# Shaping a nanobody against a putative NUDIX hydrolase

The target is a putative NUDIX hydrolase, possibly one domain of a larger protein. The site spans strands, loops and a little helix, mixing aromatic side chains with lysines.

Target sequence: MSVKNFVRVIIQNEKGELLVIFEKKWNCWVFPGGKIEPNEAPLEAAKREAFEETNLVIEDLEIVAEKVFSGKNQSCIGYLVKVNRYSGEVKNKELEKIADIKFKQIDYEFAVNRLFYAIEF

Starting nanobody: EVQLQASGGGLVQAGGSLRLSCAASGRTDSINAYAWFRQAPGKEREFVTAIDVSSGKTSYTDSVKGRFTISRDNAKNTVYLEMNSLKPEDTAVYYCATLVFHDFDDDDDFTLEDYWGQGTQVTVSS

All structures and outcomes here are computed predictions, untested by experiment. Numbering is sequential along each chain, and changes are always in the binder. The baseline is the best design so far, initially the starting nanobody, which cannot be placed reliably on the target.

## Trial 1

Incorporating Thr98Arg/Asp109Asn is predicted to reduce affinity. Both changes make CDR3 more positive, which may suit a lysine-rich site poorly, but neither design has a dependable pose to check this against.

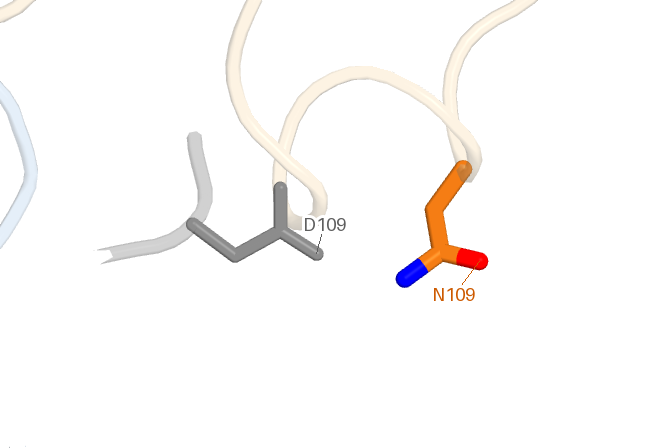
Asp109Asn, with the old binder laid onto the new pose, shows the old side chain gray and the new orange; target residues, blue in close-ups, are too distant to draw. Only one of the repeated predictions is pictured each time, with dashes for its possible hydrogen bonds; a bond that most other predictions lack is treated as absent in the text.

## Trial 2

According to the prediction, Ala33Thr makes the binder no better or worse at holding the target. The slightly larger CDR1 side chain leaves the pose unresolved, and the baseline stays.

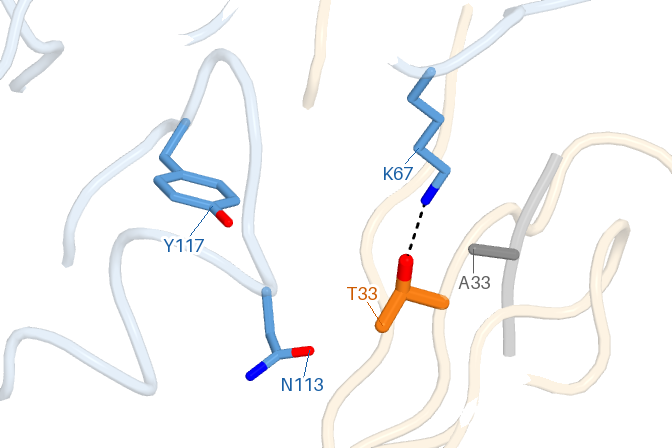
Ala33Thr with target Lys67, Asn113 and Tyr117.

## Trial 3

With Asp107Ser, predicted affinity goes up, giving a new baseline. A credible pose appears, with this CDR3 residue's backbone hydrogen-bonded to target Gln74. Since the bond uses the backbone, serine may help indirectly, perhaps by easing repulsion within a run of aspartates.

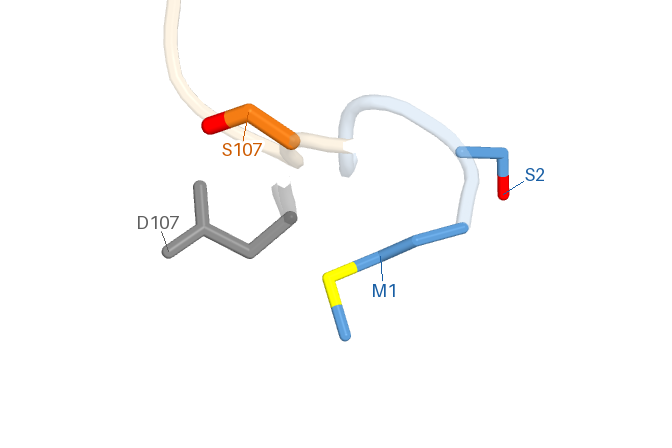
Asp107Ser with target Met1 and Ser2.

## Trial 4

The sequence containing Asp52Asn/Leu99Ala/Ser107Asp/Asp114Glu is predicted to bind far more loosely. In the baseline, binder Asp52 (CDR2) and Asp114 (CDR3) form salt bridges with target Lys67 and Arg114 respectively, while binder Leu99 (CDR3) rests on target Phe69. The variant has no reliable pose. Neutralizing a charge, trimming the leucine and undoing Ser107 could all contribute.

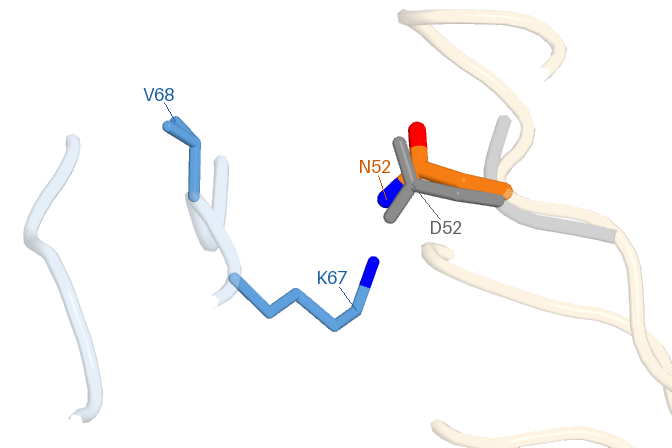
Asp52Asn, laid onto the earlier pose, with target Lys67 and Val68.

## Trial 5

If Asn32Gln were made, binding would be expected to suffer. This CDR1 asparagine lies against target Phe69, hydrogen-bonding through its backbone to target Lys67 and through its side chain to the backbone of target Ser70. Glutamine's extra methylene probably spoils that fit, and the pose becomes uncertain.

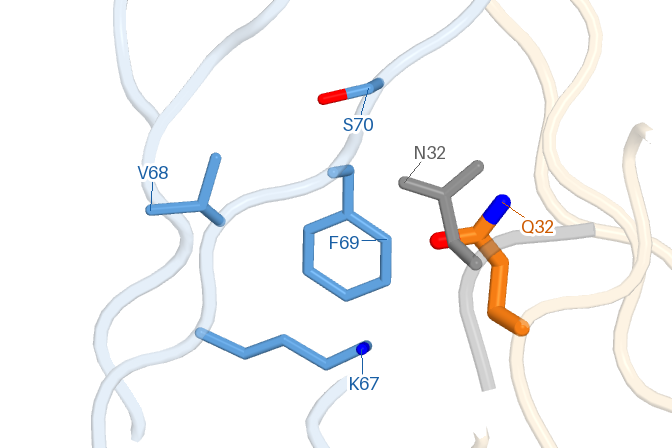
Asn32Gln with target Lys67, Val68, Phe69 and Ser70.

## Trial 6

In the Asp52Glu/Leu99Asn/Thr111Gly/Leu112Val variant, modelled binding is far weaker than in the baseline. Beforehand, CDR3 residues Leu99, Thr111 and Leu112 together cover target Phe6, Trp26 and Phe69; afterwards, no pose is trustworthy. Smaller or more polar side chains plausibly cover these rings poorly, though lengthening binder Asp52 may also matter.

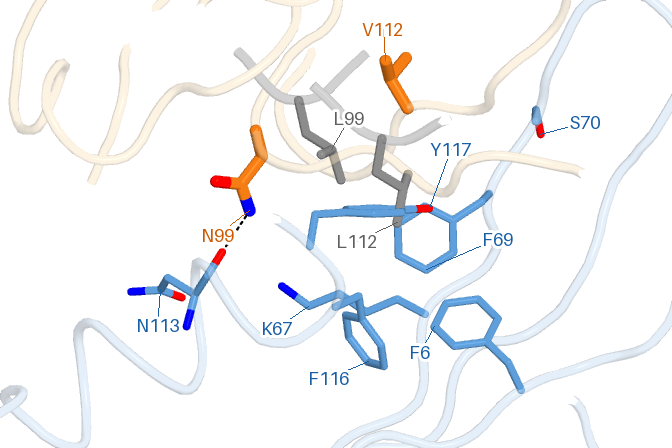
Leu99Asn/Leu112Val amid target residues including Phe6, Phe69 and Tyr117.

## Trial 7

Incorporating Ser107Asp/Asp108Glu is expected to reduce affinity. Binder residue 107 loses its backbone bond to target Gln74. Binder Asp108 holds target Lys35 by a salt bridge and a backbone hydrogen bond, whereas glutamate only grazes target Ser2 and Lys4 in a shifted pose. Either loss could be responsible.

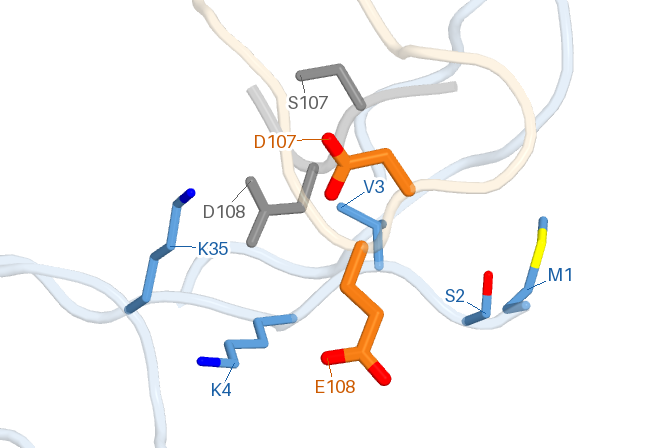
Ser107Asp/Asp108Glu with target Met1, Ser2, Val3, Lys4 and Lys35.

## Trial 8

According to the prediction, Phe110Trp/Asp114Met makes the binder far better at holding the target, and both CDR3 changes are kept. Tryptophan retains phenylalanine's contacts with target Val3 and Phe6 and extends to target Lys4, Lys35 and Cys76. Its ring NH can bond to that Lys4's backbone, while its own backbone bonds to Lys35. Methionine trades the salt bridge with target Arg114 for packing against target Trp26 and Ile119.

The pose shifts, pairing binder framework Glu44 with target Lys102 and Lys104. Broader nonpolar contact probably helps, but the credit cannot be divided.

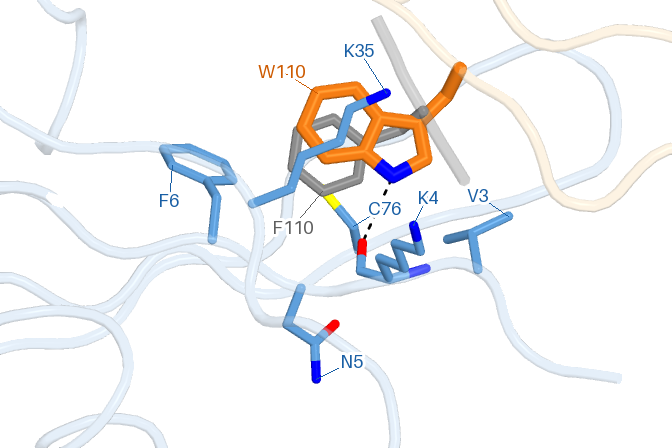
Phe110Trp, with the old binder laid onto the new pose, among target Val3 through Phe6, Lys35 and Cys76.

## Trial 9

With Ala35Met, predicted affinity is essentially flat. This CDR1 alanine has no lasting target contact, and methionine only brushes target Tyr117 and Ala118, apparently too lightly to matter. The baseline stays.

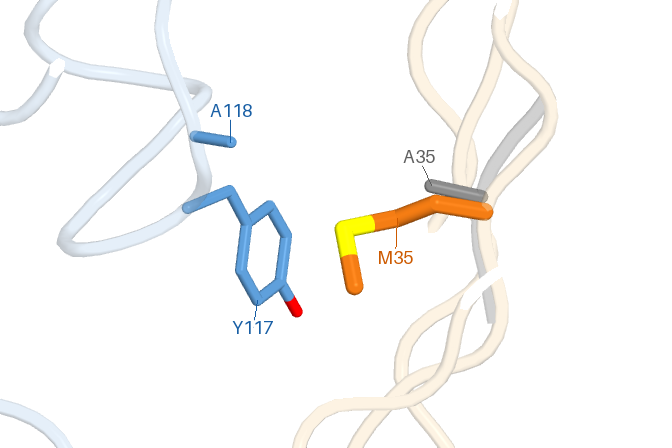
Ala35Met with target Tyr117 and Ala118.

## Trial 10

The sequence containing Ser30Gly/Ala35Met/Ser54Phe/Asp105Glu is predicted to bind more tightly and becomes the baseline. Binder Met35 now settles against target Tyr117, and CDR2's Phe54 against target Ser70. Binder positions 30 and 105 surrender hydrogen bonds to the target's Lys72 backbone and Asn73, but neighbours step in: binder Asp29 leans on that lysine and binder Asp103 bonds to that asparagine. Added packing may explain the gain, although Ala35Met alone makes little difference.

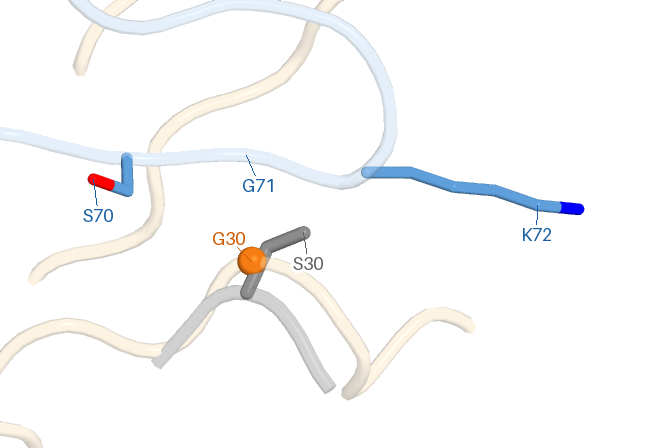
Ser30Gly with target Ser70, Gly71 and Lys72.

## Trial 11

If Gly30Ser/Glu105Asp/Trp110Phe/Met114Asp were made, predicted binding would be severely compromised. These reversions shift the pose, shrink binder residue 110's footprint to target Val3 and Phe6, and remove methionine from target Trp26 and Cys28. Salt bridges form with target Lys25, Lys35 and Arg114, but apparently cannot replace the lost packing.

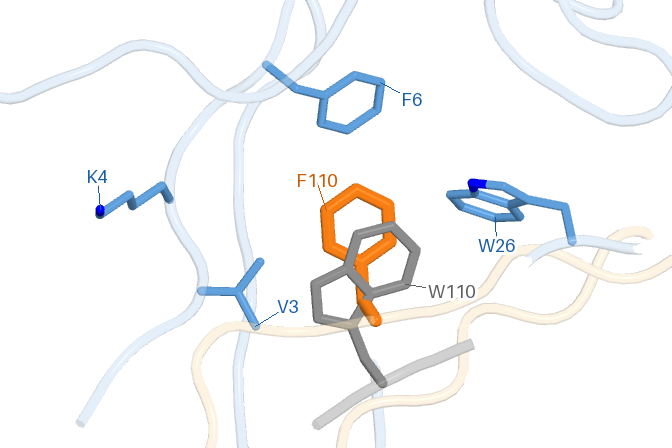
Trp110Phe, with the old binder laid onto the new pose, beside target Val3, Lys4, Phe6 and Trp26.

## Trial 12

In the Phe104Asp variant, modelled binding is about as strong as in the baseline, which stays. Either side chain at this CDR3 position merely skims target Asn73 and Gln74, which probably explains why such different chemistry is tolerated.

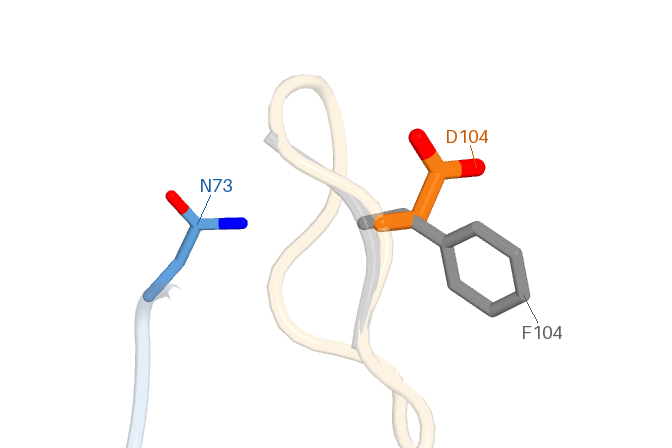
Phe104Asp with target Asn73.

## Trial 13

Incorporating Phe101Trp/Asp103Thr/Glu105Tyr/Trp110Gln is predicted to reduce affinity sharply. Binder residue 101 keeps its contacts and 105 remains peripheral. However, threonine loses Asp103's hydrogen bonds to the target's Lys72–Gln74 loop, and glutamine replaces tryptophan's broad packing with glancing contact at target Lys25 and Lys35. Those two changes are the likeliest causes.

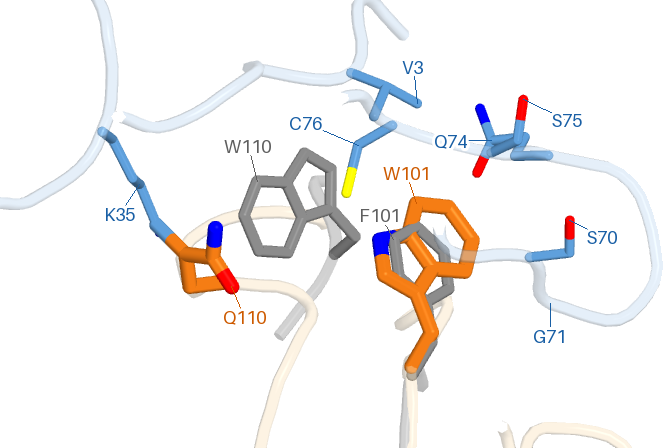
Phe101Trp/Trp110Gln amid target residues including Val3, Lys35, Gln74 and Cys76.

## Trial 14

According to the prediction, Tyr34Met leaves the binder's hold about the same. Neither side chain at this CDR1 position consistently reaches the target, and the change is not kept.

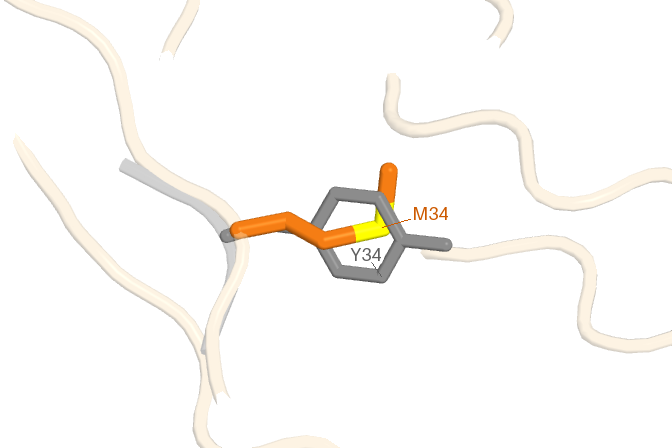
Tyr34Met, with no target residue near enough to draw.

## Trial 15

With His102Arg/Trp110Phe, predicted affinity goes down. Binder residue 102 makes no stable target contact in either form. Phenylalanine preserves much of tryptophan's packing but loses target Val3 and, lacking a ring NH, the bond to target Lys4's backbone. That suggests tryptophan matters, though an indirect cost from arginine remains possible.

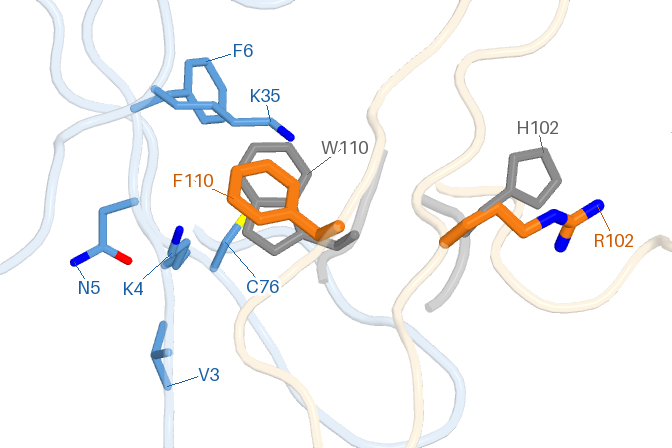
His102Arg/Trp110Phe with target Val3 through Phe6, Lys35 and Cys76.

## Trial 16

The sequence containing Asp29Phe/Leu99Tyr/Phe104Tyr/Trp110Arg is predicted to bind much more loosely. Binder positions 29 and 99 keep their partners, and 104 has little to lose. Arginine, however, scarcely reaches target Lys35, and its charge probably suits tryptophan's lysine-flanked patch poorly. The pose shifts, and CDR3 loses hydrogen bonds to target Asn73 and Gln74.

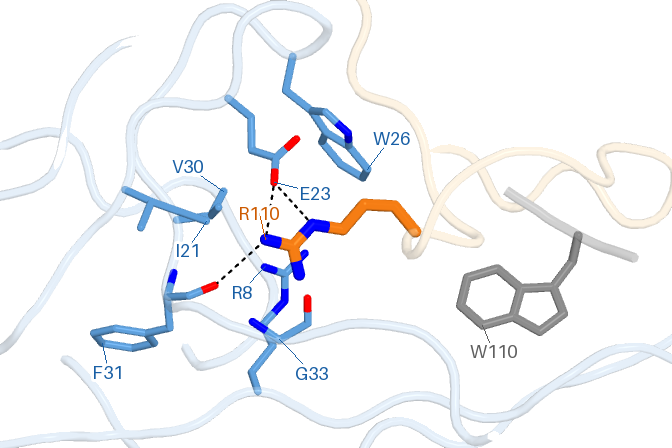
Trp110Arg, with the old binder laid onto the new pose, among target residues including Arg8, Glu23, Trp26 and Phe31.

## Trial 17

If Met114Asn were made, binding would be expected to weaken. Methionine lies against target Trp26 and Cys28, whereas the shorter, polar asparagine only grazes target Cys28 and Ala118. Binder Met35 also loses target Tyr117. This isolated change suggests that nonpolar reach matters at binder position 114.

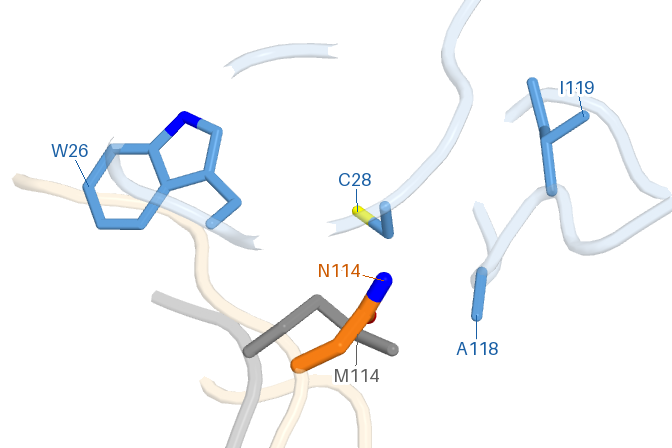
Met114Asn with target Trp26, Cys28, Ala118 and Ile119.

## Trial 18

In the Ala33Lys/Asp52Leu/Asp103Glu/Ser107Gly variant, modelled binding is far weaker than in the baseline, and no reliable pose remains. Lysine may crowd alanine's place against target Tyr117, and leucine cannot reproduce aspartate's bonds to target Lys67 and Tyr117. The other changes could disturb CDR3's hydrogen bonds around target Gln74. Their separate costs are unknown.

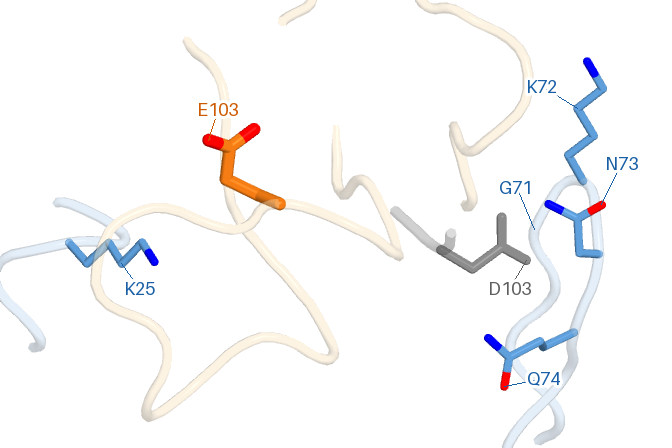
Asp103Glu, laid onto the earlier pose, with target Lys25 and Gly71 through Gln74.

## The final design

The best design comes from trial 10 and carries Ser30Gly/Ala35Met/Ser54Phe/Asp105Glu/Asp107Ser/Phe110Trp/Asp114Met. It is predicted to bind far better than the start, with a confidently modelled interface.

Final sequence: EVQLQASGGGLVQAGGSLRLSCAASGRTDGINAYMWFRQAPGKEREFVTAIDVFSGKTSYTDSVKGRFTISRDNAKNTVYLEMNSLKPEDTAVYYCATLVFHDFEDSDDWTLEMYWGQGTQVTVSS

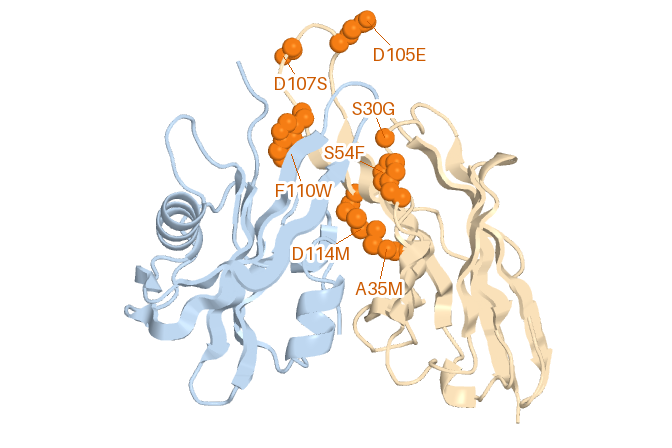
The final complex, target pale blue and binder pale orange, with side chains that differ from the start as orange spheres.

## What this target wants

The predictions favor substantial nonpolar packing from CDR3: tryptophan at 110 against the target's N-terminal stretch, methionine at 114 against target Trp26 and Cys28, and binder Leu99, Phe101 and Leu112 around target Phe69.

Around that core they favor short polar side chains: binder Asn32 beside target Ser70, binder Asp52 at target Lys67 and Tyr117, and binder Asp103 and Ser107 along the loop bearing target Gln74. Single changes support the choices at binder positions 32, 107 and 114; the others rest on contacts and combined changes. Binder positions 34 and 104 tolerate the single replacements tried.

The predictions argue against lengthening those short polar residues, restoring aspartate at 107, shrinking the leucines, or exchanging the binder's Trp110 and Met114 for polar or charged side chains, even when a salt bridge is on offer.